# Side-chain swaps in a minibinder against a Pyrobaculum PaREP1 domain-containing protein

The target is a PaREP1 domain-containing protein from Pyrobaculum.

Target sequence: MFLVLVKSDSRELVKRLGRMVDGLELLEGVFLVWAPRDKVAKAVDAVKRNVIRRWEEEGRGPMFEVAVVELGEAQYKEVRPLAKAVVEKMAEALLEEMERLHEKMRSGDRKVLGWYRDVAARYQRLVDISLALDIEPSIMGRLRDKWKEVSLEAGRLR

Starting binder: NFLDLYFDIFIEGLEFFQFFFLDPDFNDAFDDDFDDDDFEESKFRFLERLIRIYRYLQEKRRRQ

Computed backbone of the complex, before any changes:
Amino acid sequence: MFLVLVKSDSRELVKRLGRMVDGLELLEGVFLVWAPRDKVAKAVDAVKRNVIRRWEEEGRGPMFEVAVVELGEAQYKEVRPLAKAVVEKMAEALLEEMERLHEKMRSGDRKVLGWYRDVAARYQRLVDISLALDIEPSIMGRLRDKWKEVSLEAGRLR
Amino acid sequence: NFLDLYFDIFIEGLEFFQFFFLDPDFNDAFDDDFDDDDFEESKFRFLERLIRIYRYLQEKRRRQ
Repeated sequence: MFLVLVKSDSRELVKRLGRMVDGLELLEGVFLVWAPRDKVAKAVDAVKRNVIRRWEEEGRGPMFEVAVVELGEAQYKEVRPLAKAVVEKMAEALLEEMERLHEKMRSGDRKVLGWYRDVAARYQRLVDISLALDIEPSIMGRLRDKWKEVSLEAGRLR
Repeated sequence: NFLDLYFDIFIEGLEFFQFFFLDPDFNDAFDDDFDDDDFEESKFRFLERLIRIYRYLQEKRRRQ
């Protein structure tokens, strides 16, 4: 498990690296990552090469500095309360978005396909994070119940 | 406090995958400007995550 610390004036590059390593952002530019070391190294190198290319082609580009720190079990236990707080906030935000999506579907609006897919992906990512980090959101049962309501409404609109 | 909730959620994720990505008539029911360029990528990413979740659940059950 790793902490990946990113210092950049490009939010796009920070978000790109976070997606490439499938990390949980604990703080702006600080990711908790459970991918293999070689996958993390490859992702960092890919972003660095992109930055170098921009500098070579344009004579200027973004600042991009990265530190990768390996965490043992003891170090992860120190970080876990922060990760849990982030996971709980993710769960709460996801529930609120499920509620908004549900209300939109119940109003008979059929322009929800992309939104429905995106919420499904966020829900599945939360489940993945919860299992990978061994952190169960307090509202996981409520998320499941609301998702079933959303899915039933999607079926009714079809 | 078993992983029963998470196994149920996994099964429901499989049902979503079948409903959304594998049902050829699903998109016709929605009046949406959904861009198909992302569709196949989204489908593969969703499937990869389902497989990863299943592996985690099997490993956790075996350890208990």

All structures and binding changes here come from computational modelling, with nothing measured.

## p.Glu12Thr/p.Phe26Trp/p.Ile53Leu

These three swaps give a large predicted loss against the starting binder. In the binder's first helix, the short, neutral Thr12 forfeits glutamate's salt bridge to target Arg144. Trp26, in the second helix, trades target Tyr116 for Arg158. Leu53, in the third, keeps target Val127 and Leu131 but leaves Gln124 and Asp128. The start remains the running best.

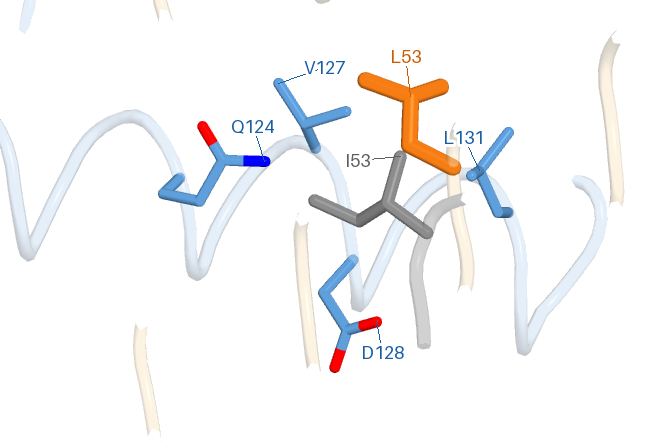
Binder p.Ile53Leu beside target Gln124, Val127, Asp128 and Leu131, with the old side chain gray, the new one orange and target residues blue. Each close-up shows one of several predicted models, with close polar atoms joined by dashes; the text follows the consensus of the predictions, so the two can differ.

## p.Tyr6Met/p.Ile9Val/p.Glu12Met

This first-helix trio is predicted to impair binding severely. Binder Tyr6 lies against target Val127, Leu131, Glu136 and Met140 and hydrogen-bonds to Ser130; methionine, lacking both ring and hydroxyl, retains only Leu131. Val9 loses target Met140 and Arg144, and Met12 cannot form a salt bridge. The binder shifts position, plausibly because several anchors go at once.

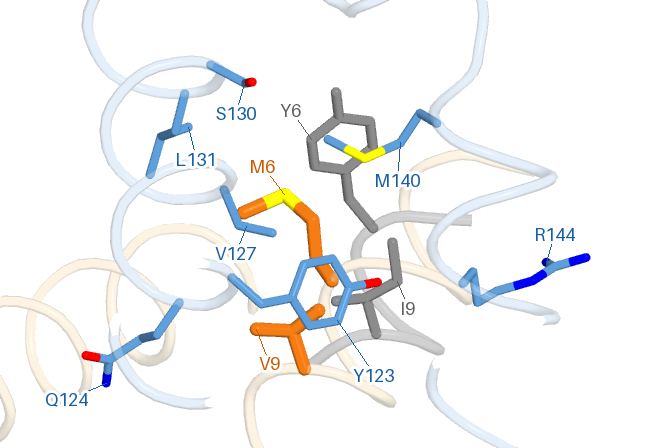
Binder p.Tyr6Met/p.Ile9Val with target Tyr123, Val127, Ser130, Leu131, Met140 and Arg144.

## p.Glu12Ile/p.Asp32Trp

The pair brings a predicted loss. Binder Ile12 still touches target Arg144 and Lys148, but offers them no countercharge. In the binder's loop, Asp32 accepts hydrogen bonds from the target backbone at Val112, Leu113 and Gly114. Tryptophan cannot replace that carboxylate and merely rests against Leu113.

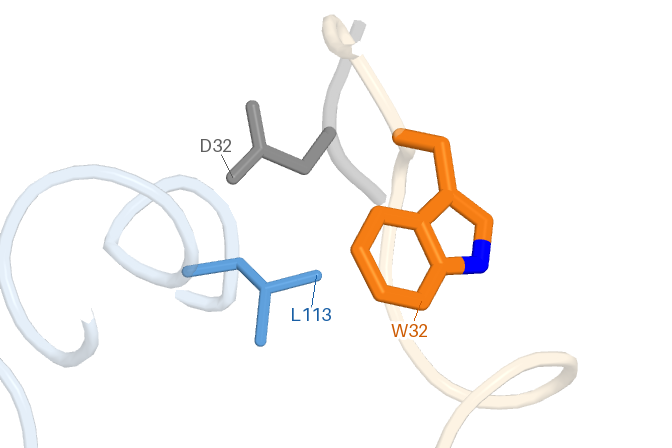
Binder p.Asp32Trp near target Leu113, with the old binder superposed on the new pose.

## p.Leu5His/p.Phe30Ala

Together these swaps are predicted to impair binding. Binder His5 exchanges a hydrophobic contact with target Met140 for a hydrogen bond to Glu136. In the loop, Phe30 nestles among target Arg110, Val112, Leu113, Ala154 and Leu157, whereas alanine only grazes Leu113. Lost nonpolar packing is a likely cause.

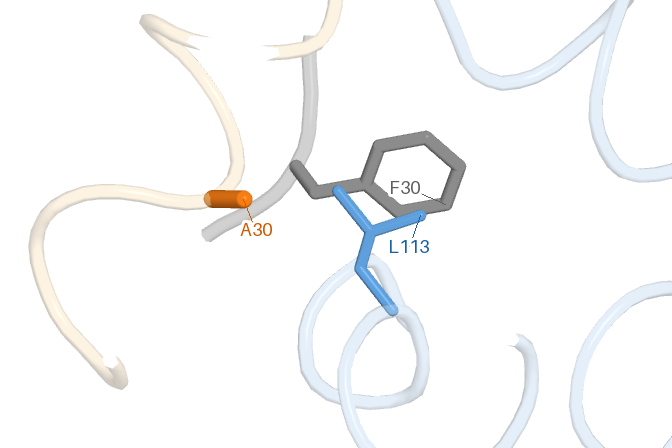
Binder p.Phe30Ala near target Leu113, with the old binder overlaid on the new pose.

## p.Phe19Asn/p.Phe34Glu

Predicted binding is essentially unchanged, so the start stays. Binder Asn19 gives up the ring's contacts with target Tyr116, Ala154, Gly155 and Arg158. Loop residue Glu34 replaces packing against target Leu113, Gly114 and Arg117 with a salt bridge to Arg117. Either both rings are dispensable or the new charge pair compensates.

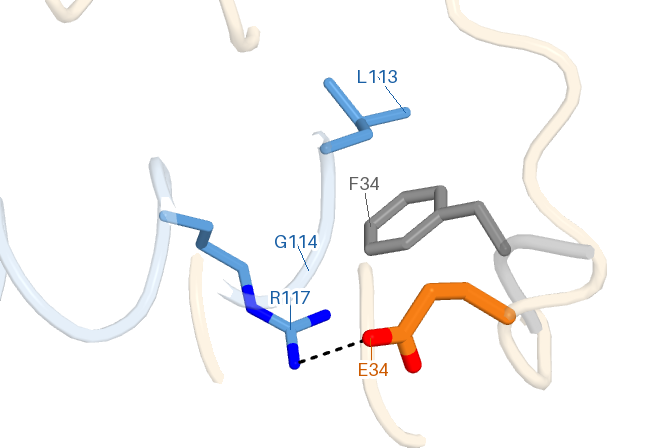
Binder p.Phe34Glu with target Leu113, Gly114 and Arg117.

## p.Asp8His/p.Phe16Leu

A large predicted loss follows these first-helix swaps. The variant cannot be placed reliably, so only the old contacts offer clues. Binder Asp8 pairs with target Arg144, and Phe16 sits against target Tyr116, Ala120 and Trp147. Histidine removes the negative charge, and leucine may fill that aromatic site poorly.

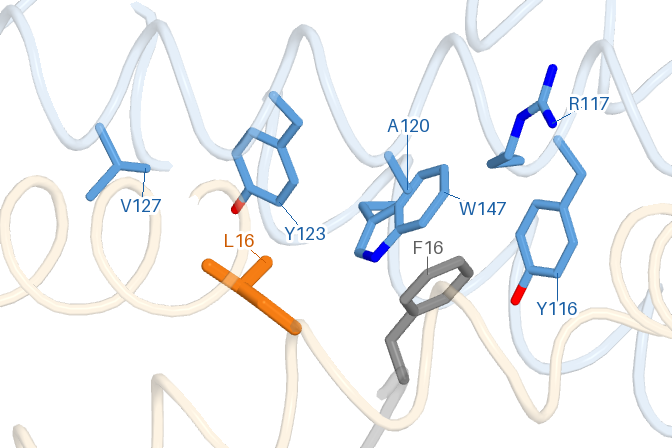
Binder p.Phe16Leu, overlaid on the earlier design's pose, near target Tyr116, Ala120 and Trp147.

## p.Leu5Trp/p.Asp31Tyr/p.Lys60Trp

Adding these three aromatics is predicted to impair binding greatly. Binder Trp5 extends beyond target Met140 to Gly141 and Arg144, but Tyr31 loses the loop's backbone hydrogen bonds to target Arg110 and Lys111. Late in the third helix, Trp60 surrenders lysine's salt bridge to target Asp134 and hydrogen bond to the Leu131 backbone. Extra bulk apparently does not repay the lost polar contacts.

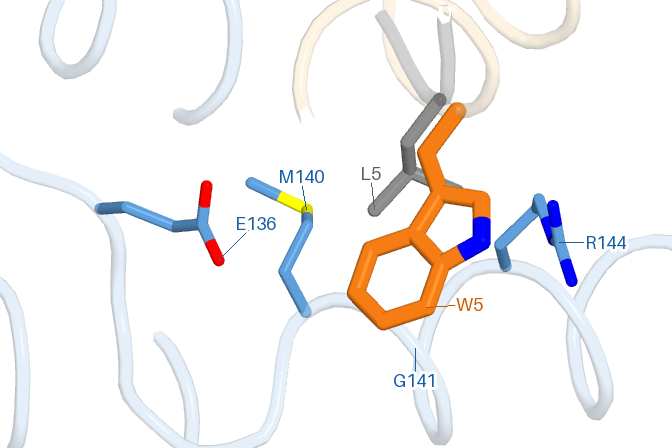
Binder p.Leu5Trp with target Glu136, Met140, Gly141 and Arg144.

## p.Phe20Tyr/p.Phe46Leu

Here the predicted loss is large. Binder Phe20, late in the first helix, touches target Leu113, Tyr116 and Arg117; tyrosine keeps only Tyr116 and picks up Arg158, perhaps to accommodate its hydroxyl. In the third helix, the smaller Leu46 retains target Gln124 but no longer reaches Ala120.

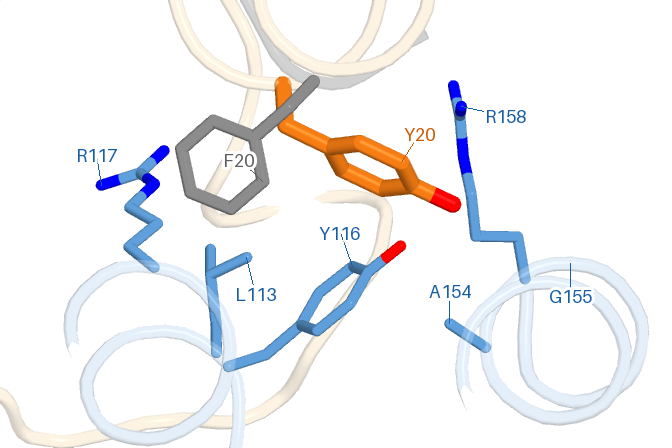
Binder p.Phe20Tyr with target Leu113, Tyr116, Arg117 and Arg158.

## p.Phe16Tyr/p.Tyr56Arg

This pair is predicted to improve binding and becomes the running best. Binder Tyr16 preserves the ring's contacts with target Tyr116, Ala120 and Trp147. In the third helix, Arg56 still lies against target Leu131 and Ala132 while adding a salt bridge to Asp128. Arginine plausibly suits this spot because it combines a long nonpolar stem with a charged tip.

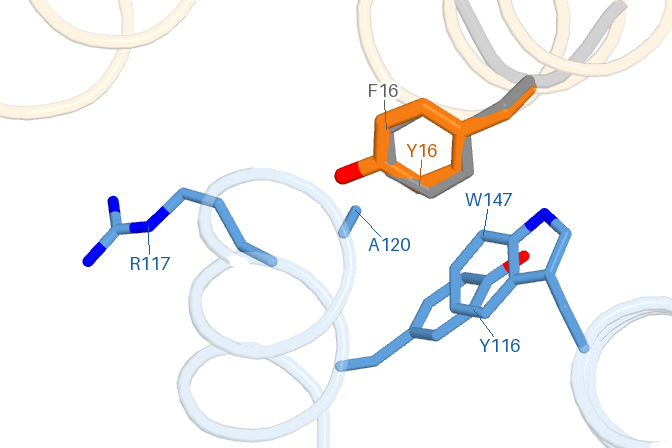
Binder p.Phe16Tyr with target Tyr116, Arg117, Ala120 and Trp147.

## p.Glu12Asp/p.Ser42Arg

These swaps leave predicted binding about level, and neither is kept. Binder Asp12 forms salt bridges with both target Arg144 and Lys148, where glutamate bridged only Arg144. In the third helix, Arg42 makes fuller contact with target Arg117 than serine did, but brings like charges together. The effects may cancel, or both may be small.

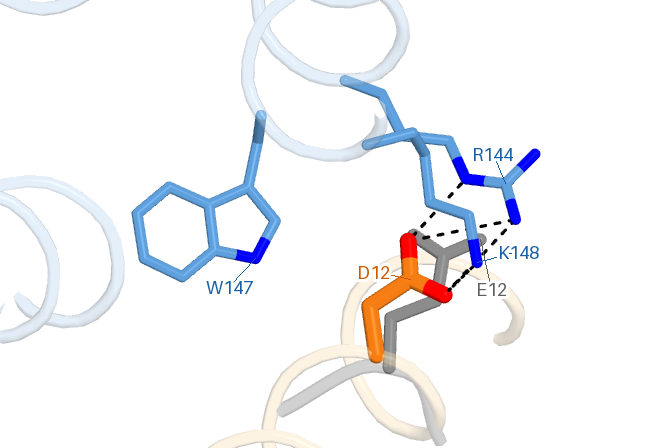
Binder p.Glu12Asp with target Arg144, Trp147 and Lys148.

## p.Tyr16Phe/p.Ala29Ser

No appreciable change is predicted, so the running best stands. Binder Phe16 touches the same target residues as tyrosine. Ser29, in the second helix, stays against target Arg158 but loses a backbone hydrogen bond to Arg110. Tolerance of the reversal at 16 suggests that binder Arg56 drove the earlier gain, although the accompanying swap leaves this unproven.

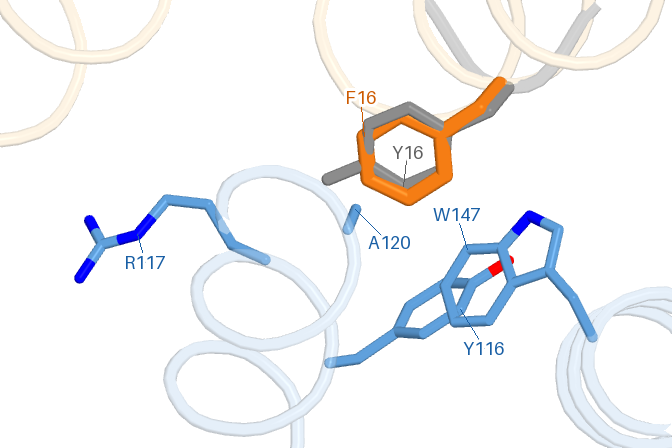
Binder p.Tyr16Phe with target Tyr116, Arg117, Ala120 and Trp147.

## p.Phe20Val/p.Ile53Tyr/p.Lys60Ile

The combination yields a large predicted loss and no dependable binding arrangement, so explanations are tentative. Binder Val20 may be too short to span target Leu113, Tyr116 and Arg117. Tyr53 may crowd isoleucine's place beside target Gln124, Val127 and Asp128, and Ile60 has no charge for target Asp134.

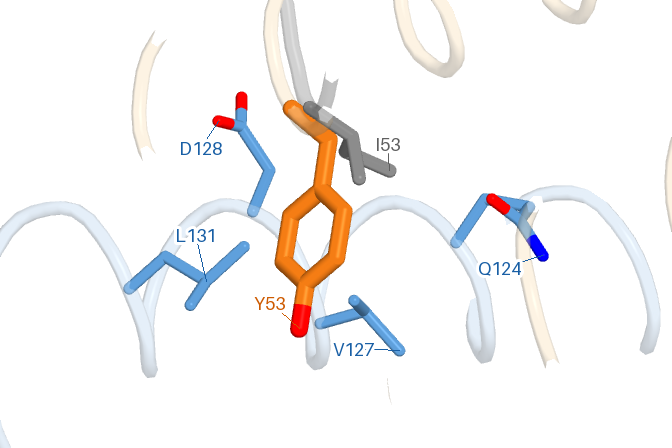
Binder p.Ile53Tyr, superposed on the earlier design's pose, near target Gln124, Val127, Asp128 and Leu131.

## p.Glu12Asp/p.Phe19Gln/p.Asn27Arg

A predicted gain makes this variant the running best. Binder Asp12 again bridges target Arg144 and Lys148, and nearby binder Glu15 also pairs with Lys148. Gln19 replaces broad ring packing with a hydrogen bond to target Tyr116. In the second helix, the longer Arg27 rests against target Leu113, which asparagine only brushed. No single swap can take the credit.

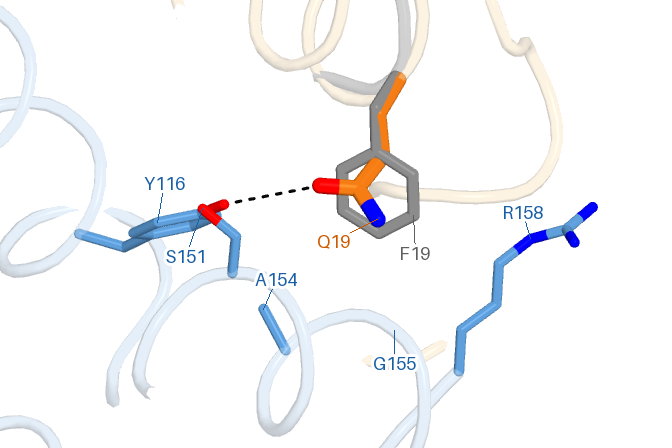
Binder p.Phe19Gln with target Tyr116, Ala154, Gly155 and Arg158.

## p.Gln19Leu/p.Phe20Arg

These neighboring swaps are predicted to impair binding. Binder Leu19 cannot make glutamine's hydrogen bond to target Tyr116 and only skims Arg158. Arg20 abandons target Leu113 and Tyr116 and places its positive charge beside Arg117, probably a poor exchange for a hydrophobic ring.

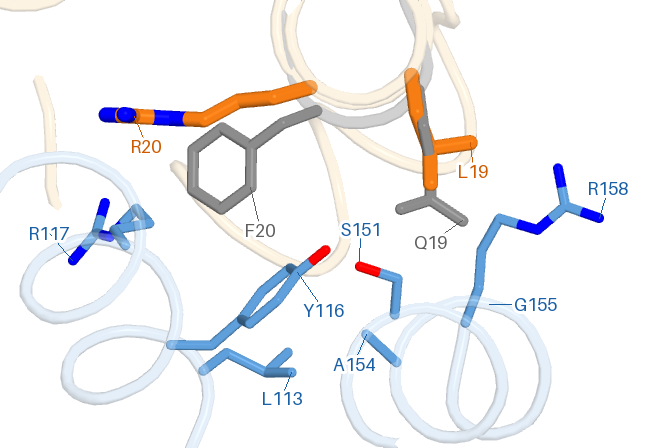
Binder p.Gln19Leu/p.Phe20Arg with target Leu113, Tyr116, Arg117 and Arg158.

## p.Phe20Leu/p.Arg56Leu/p.Lys60Glu

Predicted binding suffers a large loss with this set. Binder Leu20 keeps only target Tyr116 of the ring's partners. Leu56 and Glu60 make no lasting target contact, removing the salt bridges to target Asp128 and Asp134 along with their packing against Leu131. Glutamate may also be repelled by that acidic surface.

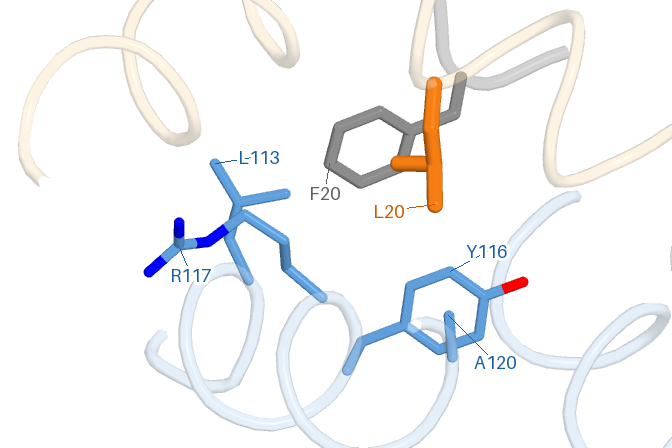
Binder p.Phe20Leu with target Leu113, Tyr116, Arg117 and Ala120.

## p.Asp12Gln/p.Phe30Thr

The result of these two swaps is a predicted loss. Binder Gln12 hydrogen-bonds to target Tyr123 and the Arg144 backbone, but both salt bridges disappear. Thr30 holds only target Leu113, losing Arg110, Val112 and Leu157. As with alanine, a small side chain seems to underfill this site.

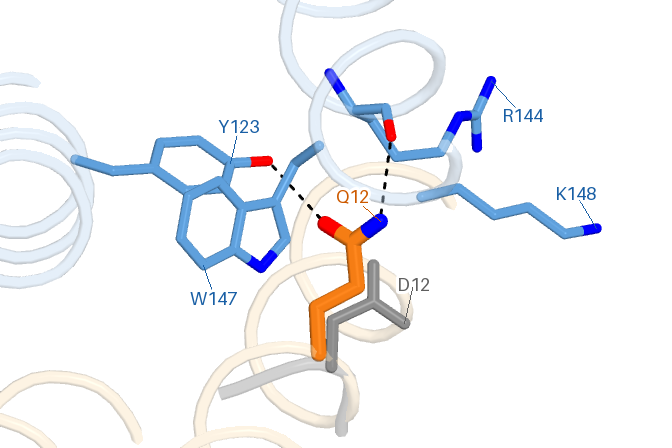
Binder p.Asp12Gln with target Tyr123, Arg144, Trp147 and Lys148.

## What the predictions favor

The best design carries p.Glu12Asp/p.Phe16Tyr/p.Phe19Gln/p.Asn27Arg/p.Tyr56Arg, with a confidently modelled interface and a large predicted gain over the start.

Final binder: NFLDLYFDIFIDGLEYFQQFFLDPDFRDAFDDDFDDDDFEESKFRFLERLIRIYRRLQEKRRRQ

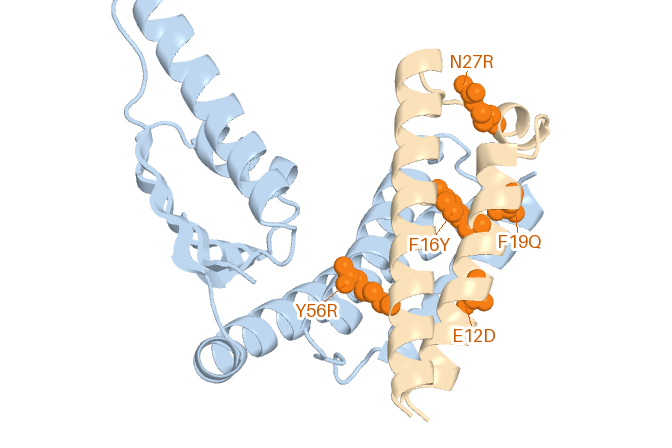
The final complex, with the target pale blue, the binder pale orange and side chains that differ from the start as orange spheres.

Because swaps always came in groups, preferences at individual positions are inferences. The predictions favor matching the target's charges: acids at binder positions 8 and 12 facing target Arg144 and Lys148, and binder Arg56 and Lys60 facing target Asp128 and Asp134. Every variant that neutralizes position 12 or replaces Lys60 shows a predicted loss.

The favored packing comes from binder Tyr6 near target Ser130 and Met140, phenylalanine or tyrosine at 16 against target Tyr116 and Trp147, and phenylalanine at 20 and 30 around target Leu113. Binder Ile9, Phe46 and Ile53 also look worth keeping, as do Asp31 and Asp32, which tie the loop to the target backbone. Position 19 can be polar, with glutamine able to hydrogen-bond to target Tyr116.

The changes to avoid, on these predictions, are shrinking the anchoring rings, replacing Phe20 even with tyrosine, and trading salt bridges or backbone hydrogen bonds for hydrophobic bulk.